# Sequence changes in a minibinder against an Arc family DNA-binding protein

The target is an Arc family DNA-binding protein from the Terrabacteria group, possibly a single domain of it: MPPTIPAMNDRHQTKPYPLRVDGELRQRLEDAAKSAGRSLNSEISDRLERSFFDNSFSYLMDNRISEYERLREKSQSILKLMNELQSEAHEMRDTTSPAELKQIELIQQELSFLHQERSLIYKLLETISDGFNTVLNLGYSENVIVPLPGHDETPTPHSGGSSKNRKVK

The starting design is a 69-residue minibinder with three helices: MTQKEFNDRAFVLWQDVLAEARAQGLELSARQMRSIFYDVYFDLRNALAAGEPEPPEESRRRVIERARR

This is the structural model for those sequences.
């Protein structure tokens, strides 16, 4: 079911709801809004909307985030190692020593393996990134978050082939 | 803009904010990264509703400061 309030660009069309907030809470909200660089109404609205995230939906988000960041950090570590190996091979590039020629060969084999490993990690990261849309769409269907005002589906300019991973379910 | 296009932009902006936080020396838990994502998501939505292409640069600092708590 879509959100109960339709997305609108014109705020004076939205019926206000009176809310009493005691002075101490009011001050804390005013301070938070000032720190965030937005109006008090925006700060309160964001906090209320966010409160619907903090349940089992939040657990799903945390799992996706942790998995994504672990893989990203692994990719960064591999890149660092690849750069170190590349520098080592480059320092020996003019060698005629049989021992150093063998070492360069082993370095090139390791770089090839590391490149393949990073390529696989990037494919996994892409899959997890697509999964964020799935989790967010679940949030919309559970009335946890409100869709963008005035936005509906627009045709994607991409060919149908580039979007086929959406069809897997 | 489609919802997917918005979500993709929010994801990219989130990664930029995380990179800035790490440059400042922060080590972020998954909960902190999620909190940053929601702040970024709502800041981008509010910016677009106001006709801006993205949140102002100061938003990143304020999002990071909020996440420190």
């Amino acid at each position: 079911m879509p959100p109960t309030i339709p997305a609108m660009n014109d705020r004076h069309q939205t019926k206000p709801y009176p809310l009493r907030v005691d002075g101490e809470l009011r001050q804390r909200l005013e301070d938070a809004a000032k720190s965030a660089g937005r109006s008090l109404n925006s700060e309160i609205s964001d906090r209320l909307e966010r409160s619907f995230f903090d349940n089992s939906f939040s657990y799903l988000m945390d799992n996706r985030i942790s998995e994504y960041e672990r893989l990203r950090e692994k990719s960064q570590s591999i890149l660092k190692l690849m750069n170190e190996l590349q520098s080592e091979a480059h320092e020996m590039r003019d060698t005629t020593s049989p021992a150093e020629l063998k070492q360069i060969e082993l370095i090139q084999q390791e770089l090839s393996f590391l490149h393949q490993e990073r390529s696989l990690i990037y494919k996994l990261l892409e899959t997890i990134s697509d999964g964020f849309n799935t989790v967010l769409n679940l949030g919309y269907s559970e009335n946890v978050i409100v869709p963008l005002p005035g936005h509906d589906e627009t045709p994607t300019p991409h060919s149908g082939g580039s979007s086929k991973n959406r069809k897997v379910k | 803009m489609t919802q997917k296009e918005f979500n993709d932009r929010a994801f990219v902006l989130w990664q930029d904010v995380l990179a800035e936080a790490r440059a400042q020396g922060l080590e972020l838990s998954a909960r902190q990264m999620r909190s940053i994502f929601y702040d970024v998501y709502f800041d981008l939505r509010n910016a677009l509703a106001a006709g801006e292409p993205e949140p102002p640069e100061e938003s990143r600092r304020r999002v990071i400061e909020r996440a420190r708590r």

The target site is mostly helical. It combines nonpolar and aromatic residues, including Phe53, Met61, Ile65, Tyr68, Phe132, Leu136 and Tyr140, with charged and polar ones such as Asp46, Arg50, Asp54, Asp62, Asp130 and Asn133. Loops contribute Arg38 and the stretch from Ile145 to Leu148.

All structures and outcomes described here are computed predictions, not experimental measurements. Each design is compared with the parent sequence, meaning the best one so far. The first parent is the starting design, which cannot be placed reliably on the target.

Design 1. The predicted effect of Q3F and K4Y on binding is unfavorable. Two aromatic rings replace an amide and a positive charge near the start of binder helix 1. Neither this design nor its parent has a dependable bound arrangement, so contacts cannot explain the decline.

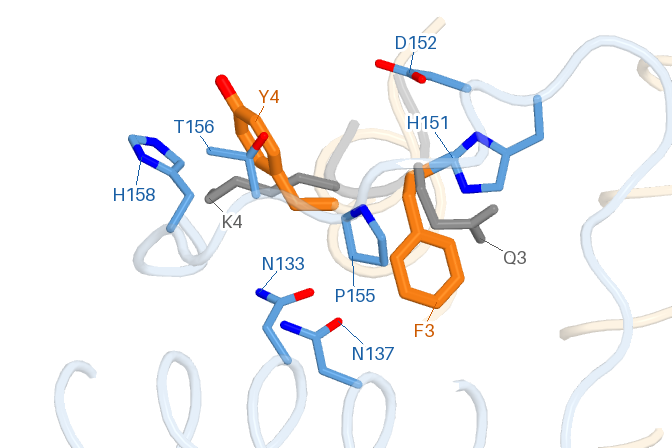
Q3F and K4Y, with old side chains in gray, new ones in orange, and target residues including Asn133, Asn137 and His151 in blue. Dashes in these pictures mark polar contacts in a single prediction; some don't hold up in repeat predictions, and the text doesn't count them.

Design 2. For K4M, E5M and F37H, the computed result is weaker binding. Methionines replace two charged residues in helix 1, and a smaller, more polar ring replaces Phe37 in helix 2. Losing nonpolar surface at position 37 may matter, but the binder's placement remains uncertain and no change is isolated.

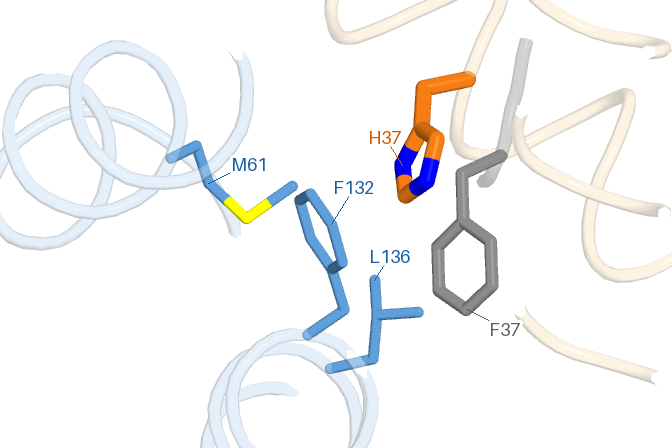
F37H with target residues Met61, Phe132 and Leu136.

Design 3. K4E, N46K and R66H are expected to give a worse binder. They reverse a charge in helix 1, add a positive charge to helix 2 and largely remove one from helix 3. There are no trustworthy contacts to show which shift is responsible.

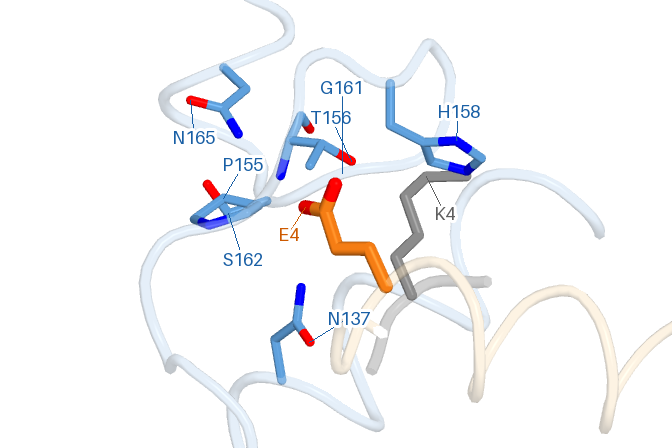
K4E with target residues including Asn137, Pro155, Thr156 and His158.

Design 4. Calculations indicate that W14F and A30D disfavor complex formation. The aromatic side chain at position 14 in helix 1 shrinks, and position 30 in helix 2 gains a carboxylate. The bound geometry is still unresolved, leaving the cause open.

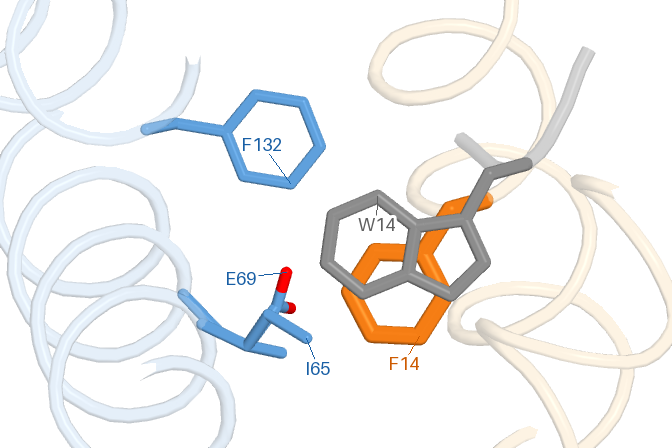
W14F with target residues Ile65, Glu69 and Phe132.

Design 5. The predicted effect of D43A and R62A is about neutral. Alanines replace an acid in helix 2 and a base in helix 3, preserving the net charge. The binder still has no settled position on the target, and the changes are not kept.

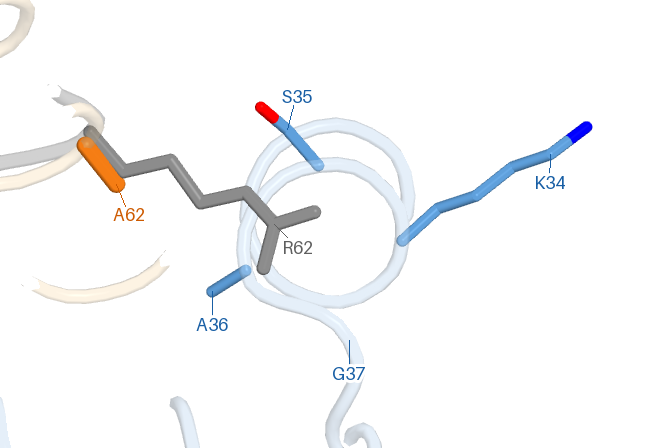
R62A with target residues Lys34, Ser35, Ala36 and Gly37.

Design 6. With T2R and R62T, computed binding is essentially unaltered. The pair in effect moves an arginine from helix 3 to the binder's N-terminal loop, without producing a defined interface. The starting design remains the parent sequence.

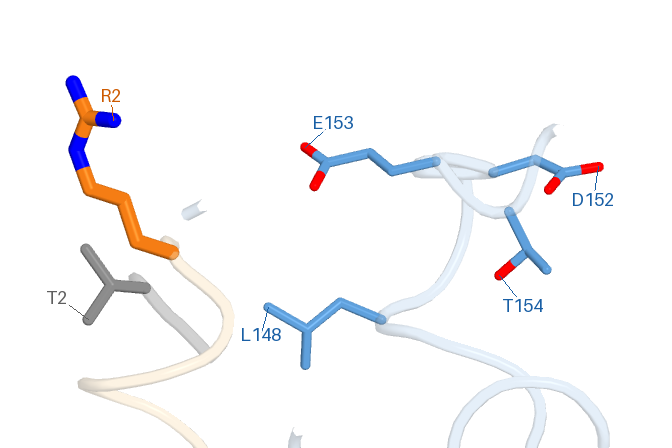
T2R with target residues Leu148, Asp152, Glu153 and Thr154.

Design 7. K4R and Y41F are expected to give a better binder. The complex now has a defined geometry. Arg4 in helix 1 forms a salt bridge with target Asp130 and lies against target Asn133, to which it also hydrogen-bonds. Phe41 in helix 2 rests against target Phe53, Leu136 and Tyr140. Arginine's broad guanidinium group may engage two polar partners more readily than lysine does, and a ring without a hydroxyl plausibly suits this largely nonpolar patch. Neither change can be credited alone, and both enter the parent sequence.

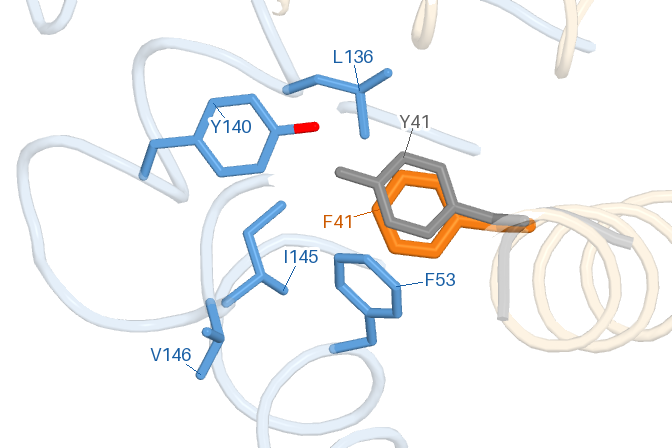
Y41F with target residues Phe53, Leu136, Tyr140, Ile145 and Val146.

Design 8. Calculations indicate that R34S, F41I and D43S, all in helix 2, disfavor the complex. The parent's Arg34 forms salt bridges with target Asp54 and Asp62 and lies along Ser58, Met61 and Ile65, whereas Ser34 offers only a hydrogen bond to Asp62. Ile41 merely grazes target Leu136 and Ile145. Ser43 gives up a salt bridge to target Arg38, although it also removes a negative charge near target Asp46. New contacts elsewhere, including a salt bridge from binder Arg31 to target Asp62, apparently fail to offset the lost reach and charge pairing. The parent sequence stands.

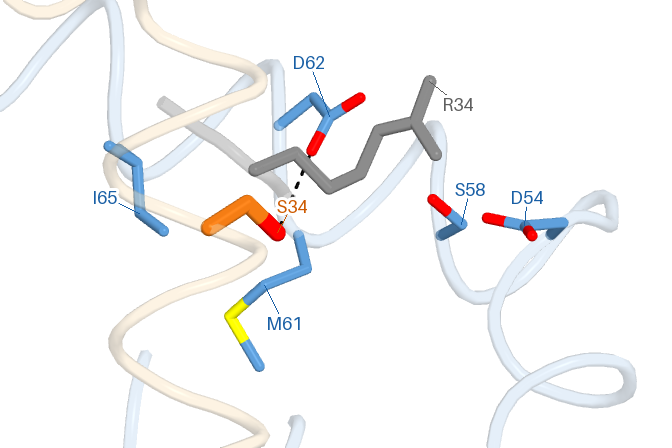
R34S with target residues Asp54, Ser58, Met61, Asp62 and Ile65.

Design 9. The predicted effect of N7Y and N46Y is strongly unfavorable. In the parent, Asn7 in helix 1 hydrogen-bonds to target Asn133, Asn137 and Tyr140, and Asn46 in helix 2 to target Asp46. With tyrosine at both positions, the binder can no longer be placed reliably. A bulky ring may not fit the polar network around position 7, though position 46 could also contribute.

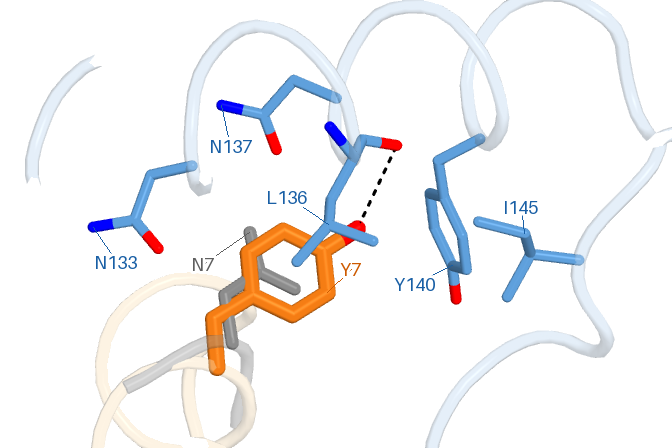
N7Y with target residues Asn133, Leu136, Asn137, Tyr140 and Ile145.

Design 10. For S35Q, S59A and V63I, the computed result is much tighter binding. Gln35 in helix 2 lightly touches target Arg50 and Asp54, where serine had no lasting contact. Positions 59 and 63 in helix 3 have no steady target partner before or after. Elsewhere, binder Tyr38 gains a hydrogen bond to target Asp54, and like charges separate: binder Asp43 from target Asp46, and binder Arg66 from target Arg38. These modest shifts do not clearly explain so large a gain. Alanine's helix preference and isoleucine's added bulk might also steady the binder's fold. All three changes are carried forward.

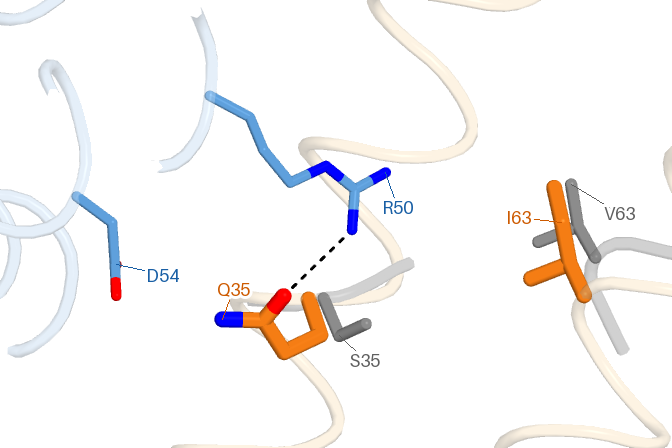
S35Q and V63I with target residues Arg50 and Asp54.

Design 11. W14S and L48M are expected to give a far worse binder. The parent's Trp14 in helix 1 covers target Ile65, Tyr68 and Phe132, while Leu48 in helix 2 only brushes target Leu148. The new design has no dependable bound arrangement. Loss of the indole is the likelier cause, since serine cannot supply that nonpolar surface. Design 4, which also shrinks this side chain, is consistent with that reading, but neither design isolates the position.

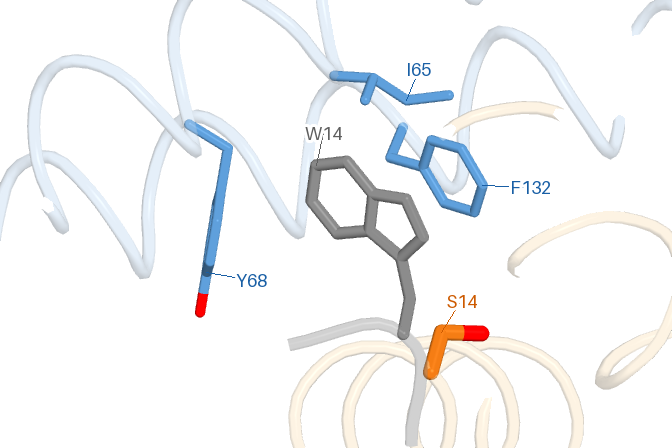
W14S with target residues Ile65, Tyr68 and Phe132.

Design 12. Calculations indicate that Y38N and F42I strongly disfavor complex formation. In helix 2 of the parent, Tyr38 sits against target Arg50, Phe53 and Asp54 and hydrogen-bonds to Asp54. One turn along, Phe42 meets target Asp46, Glu49, Arg50 and Ile145. Without the two rings, the binder's placement becomes uncertain. Broad aromatic faces probably cover the carbon portions of these charged side chains better than asparagine and isoleucine can.

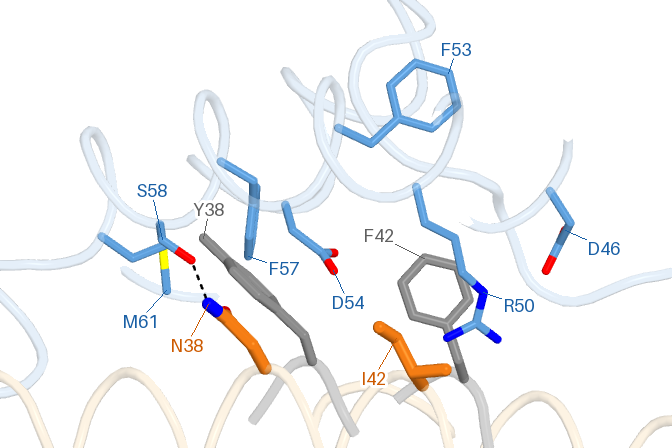
Y38N and F42I with target residues including Asp46, Arg50, Phe53 and Asp54.

Design 13. The predicted effect of F41Y and L48I, both in helix 2, is strongly unfavorable. Tyr41 hydrogen-bonds to target Tyr140 and the backbone of Val146, but loses the packing that phenylalanine has with Leu136 and Ile145. Ile48 meets target Leu148 more fully than leucine does. Elsewhere, binder Arg4 loses its hydrogen bond to target Asn133, and binder Tyr38 loses its packing with target Arg50 and hydrogen bond to Asp54. Accommodating the hydroxyl may shift the binder, so that local hydrogen bonds come at a cost across the interface.

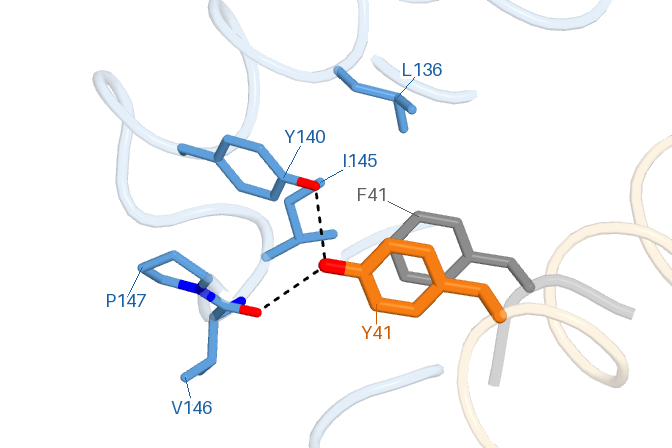
F41Y with target residues Leu136, Tyr140, Ile145, Val146 and Pro147.

Design 14. With Q35F and R62K, computed binding is much weaker. Phe35 in helix 2 lacks glutamine's light contacts with target Arg50 and Asp54, and Lys62 in helix 3 lacks arginine's contact with target Ser35. Binder Asn7 gains contacts with target Asn137 and Tyr140, but binder Arg4 and Asp8 lose hydrogen bonds to target Asn133, and binder Trp14 leaves target Tyr68. The penalty may therefore arise partly from a change in how helix 1 is seated.

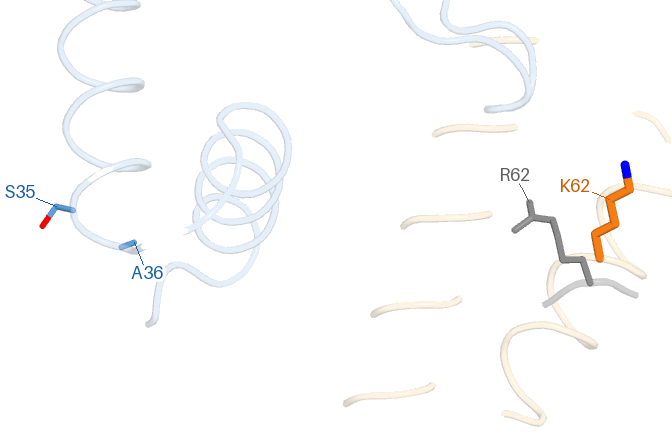
R62K with target residues Ser35 and Ala36.

Design 15. F41I and N46H, both in helix 2, are expected to give a far worse binder. Ile41 retains contact with target Leu136 but not Tyr140 or Ile145, and His46 loses asparagine's hydrogen bond to target Asp46. The helix 1 losses of design 14 recur, despite new contacts from binder Asn7 and Ala30. As in design 8, the shorter, branched isoleucine seems unable to span the patch that phenylalanine covers, although its effect is not isolated.

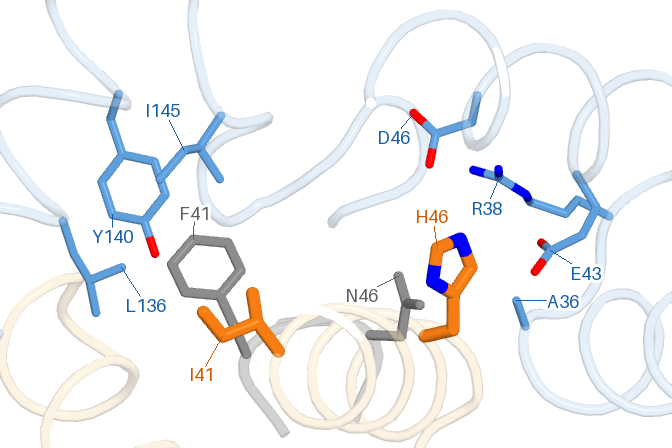
F41I and N46H with target residues including Arg38, Asp46, Leu136, Tyr140 and Ile145.

Design 16. Calculations indicate that A30T and N46H, both in helix 2, favor complex formation. Thr30 rests against target Asp62 and Ile65, which alanine scarcely reaches. His46 exchanges the hydrogen bond to target Asp46 for packing against target Arg38, and binder Asn7 gains packing with target Tyr140. Somewhat larger side chains plausibly extend the contact surface toward both ends of the helix. Both changes are kept. The presence of N46H here also suggests that F41I is the main liability in design 15.

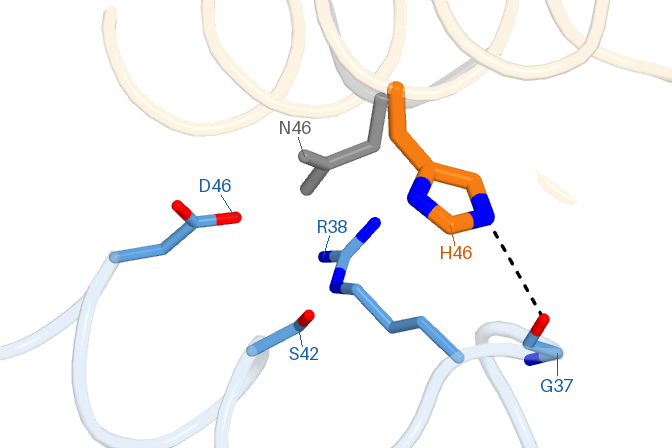
N46H with target residues Gly37, Arg38, Ser42 and Asp46.

Design 16 is the best overall, carrying K4R, A30T, S35Q, Y41F, N46H, S59A and V63I. It has a confidently modelled interface and is predicted to bind far better than the starting design.

Its sequence is: MTQREFNDRAFVLWQDVLAEARAQGLELSTRQMRQIFYDVFFDLRHALAAGEPEPPEEARRRIIERARR

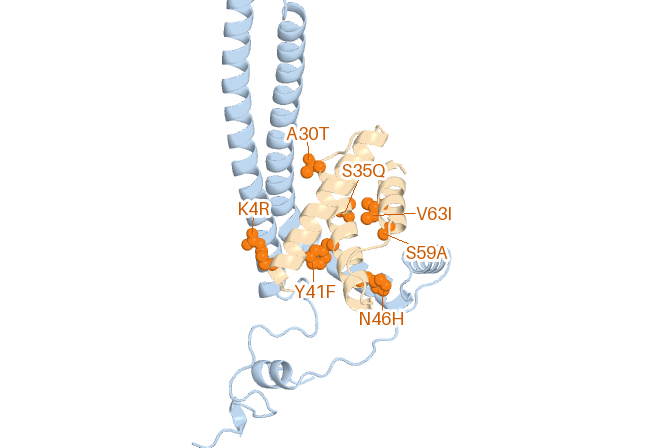
The final complex, with the target in pale blue, the binder in pale orange, and side chains that differ from the start as orange spheres.

The predictions favor a binder that presents aromatic side chains from two helices. In helix 1, Phe11 and Trp14 cover the target surface around Tyr68 and Phe132. In helix 2, Phe37 meets target Met61, Phe132 and Leu136, Phe41 meets target Leu136 and Tyr140, and Tyr38 and Phe42 lie against target Arg50 and its neighbors. Designs with phenylalanine at position 41 fare better than their counterparts with tyrosine or isoleucine, though other changes always accompany the comparison.

Around these rings, the predictions favor matched polar groups. Binder Arg4, Asn7 and Asp8 converge on target Asn133, with Arg4 also reaching Asp130. Long, basic side chains suit positions 34 and 45, which pair with target Asp54 and Asp62, and with target Asp46 and Glu49, respectively. Acids at positions 39 and 43 meet target Arg50 and Arg38. Binder Thr30 and His46 add packing, and Gln35 hydrogen-bonds to target Arg50 in the final complex, while any benefit from binder Ala59 and Ile63 is probably indirect.

The predictions argue against shrinking the aromatic side chains at binder positions 14, 38, 41 and 42, shortening Arg34, restoring the hydroxyl at position 41, or replacing the amides at positions 7 and 35 with large rings. Each of these cautions is inferred from changes made in combination.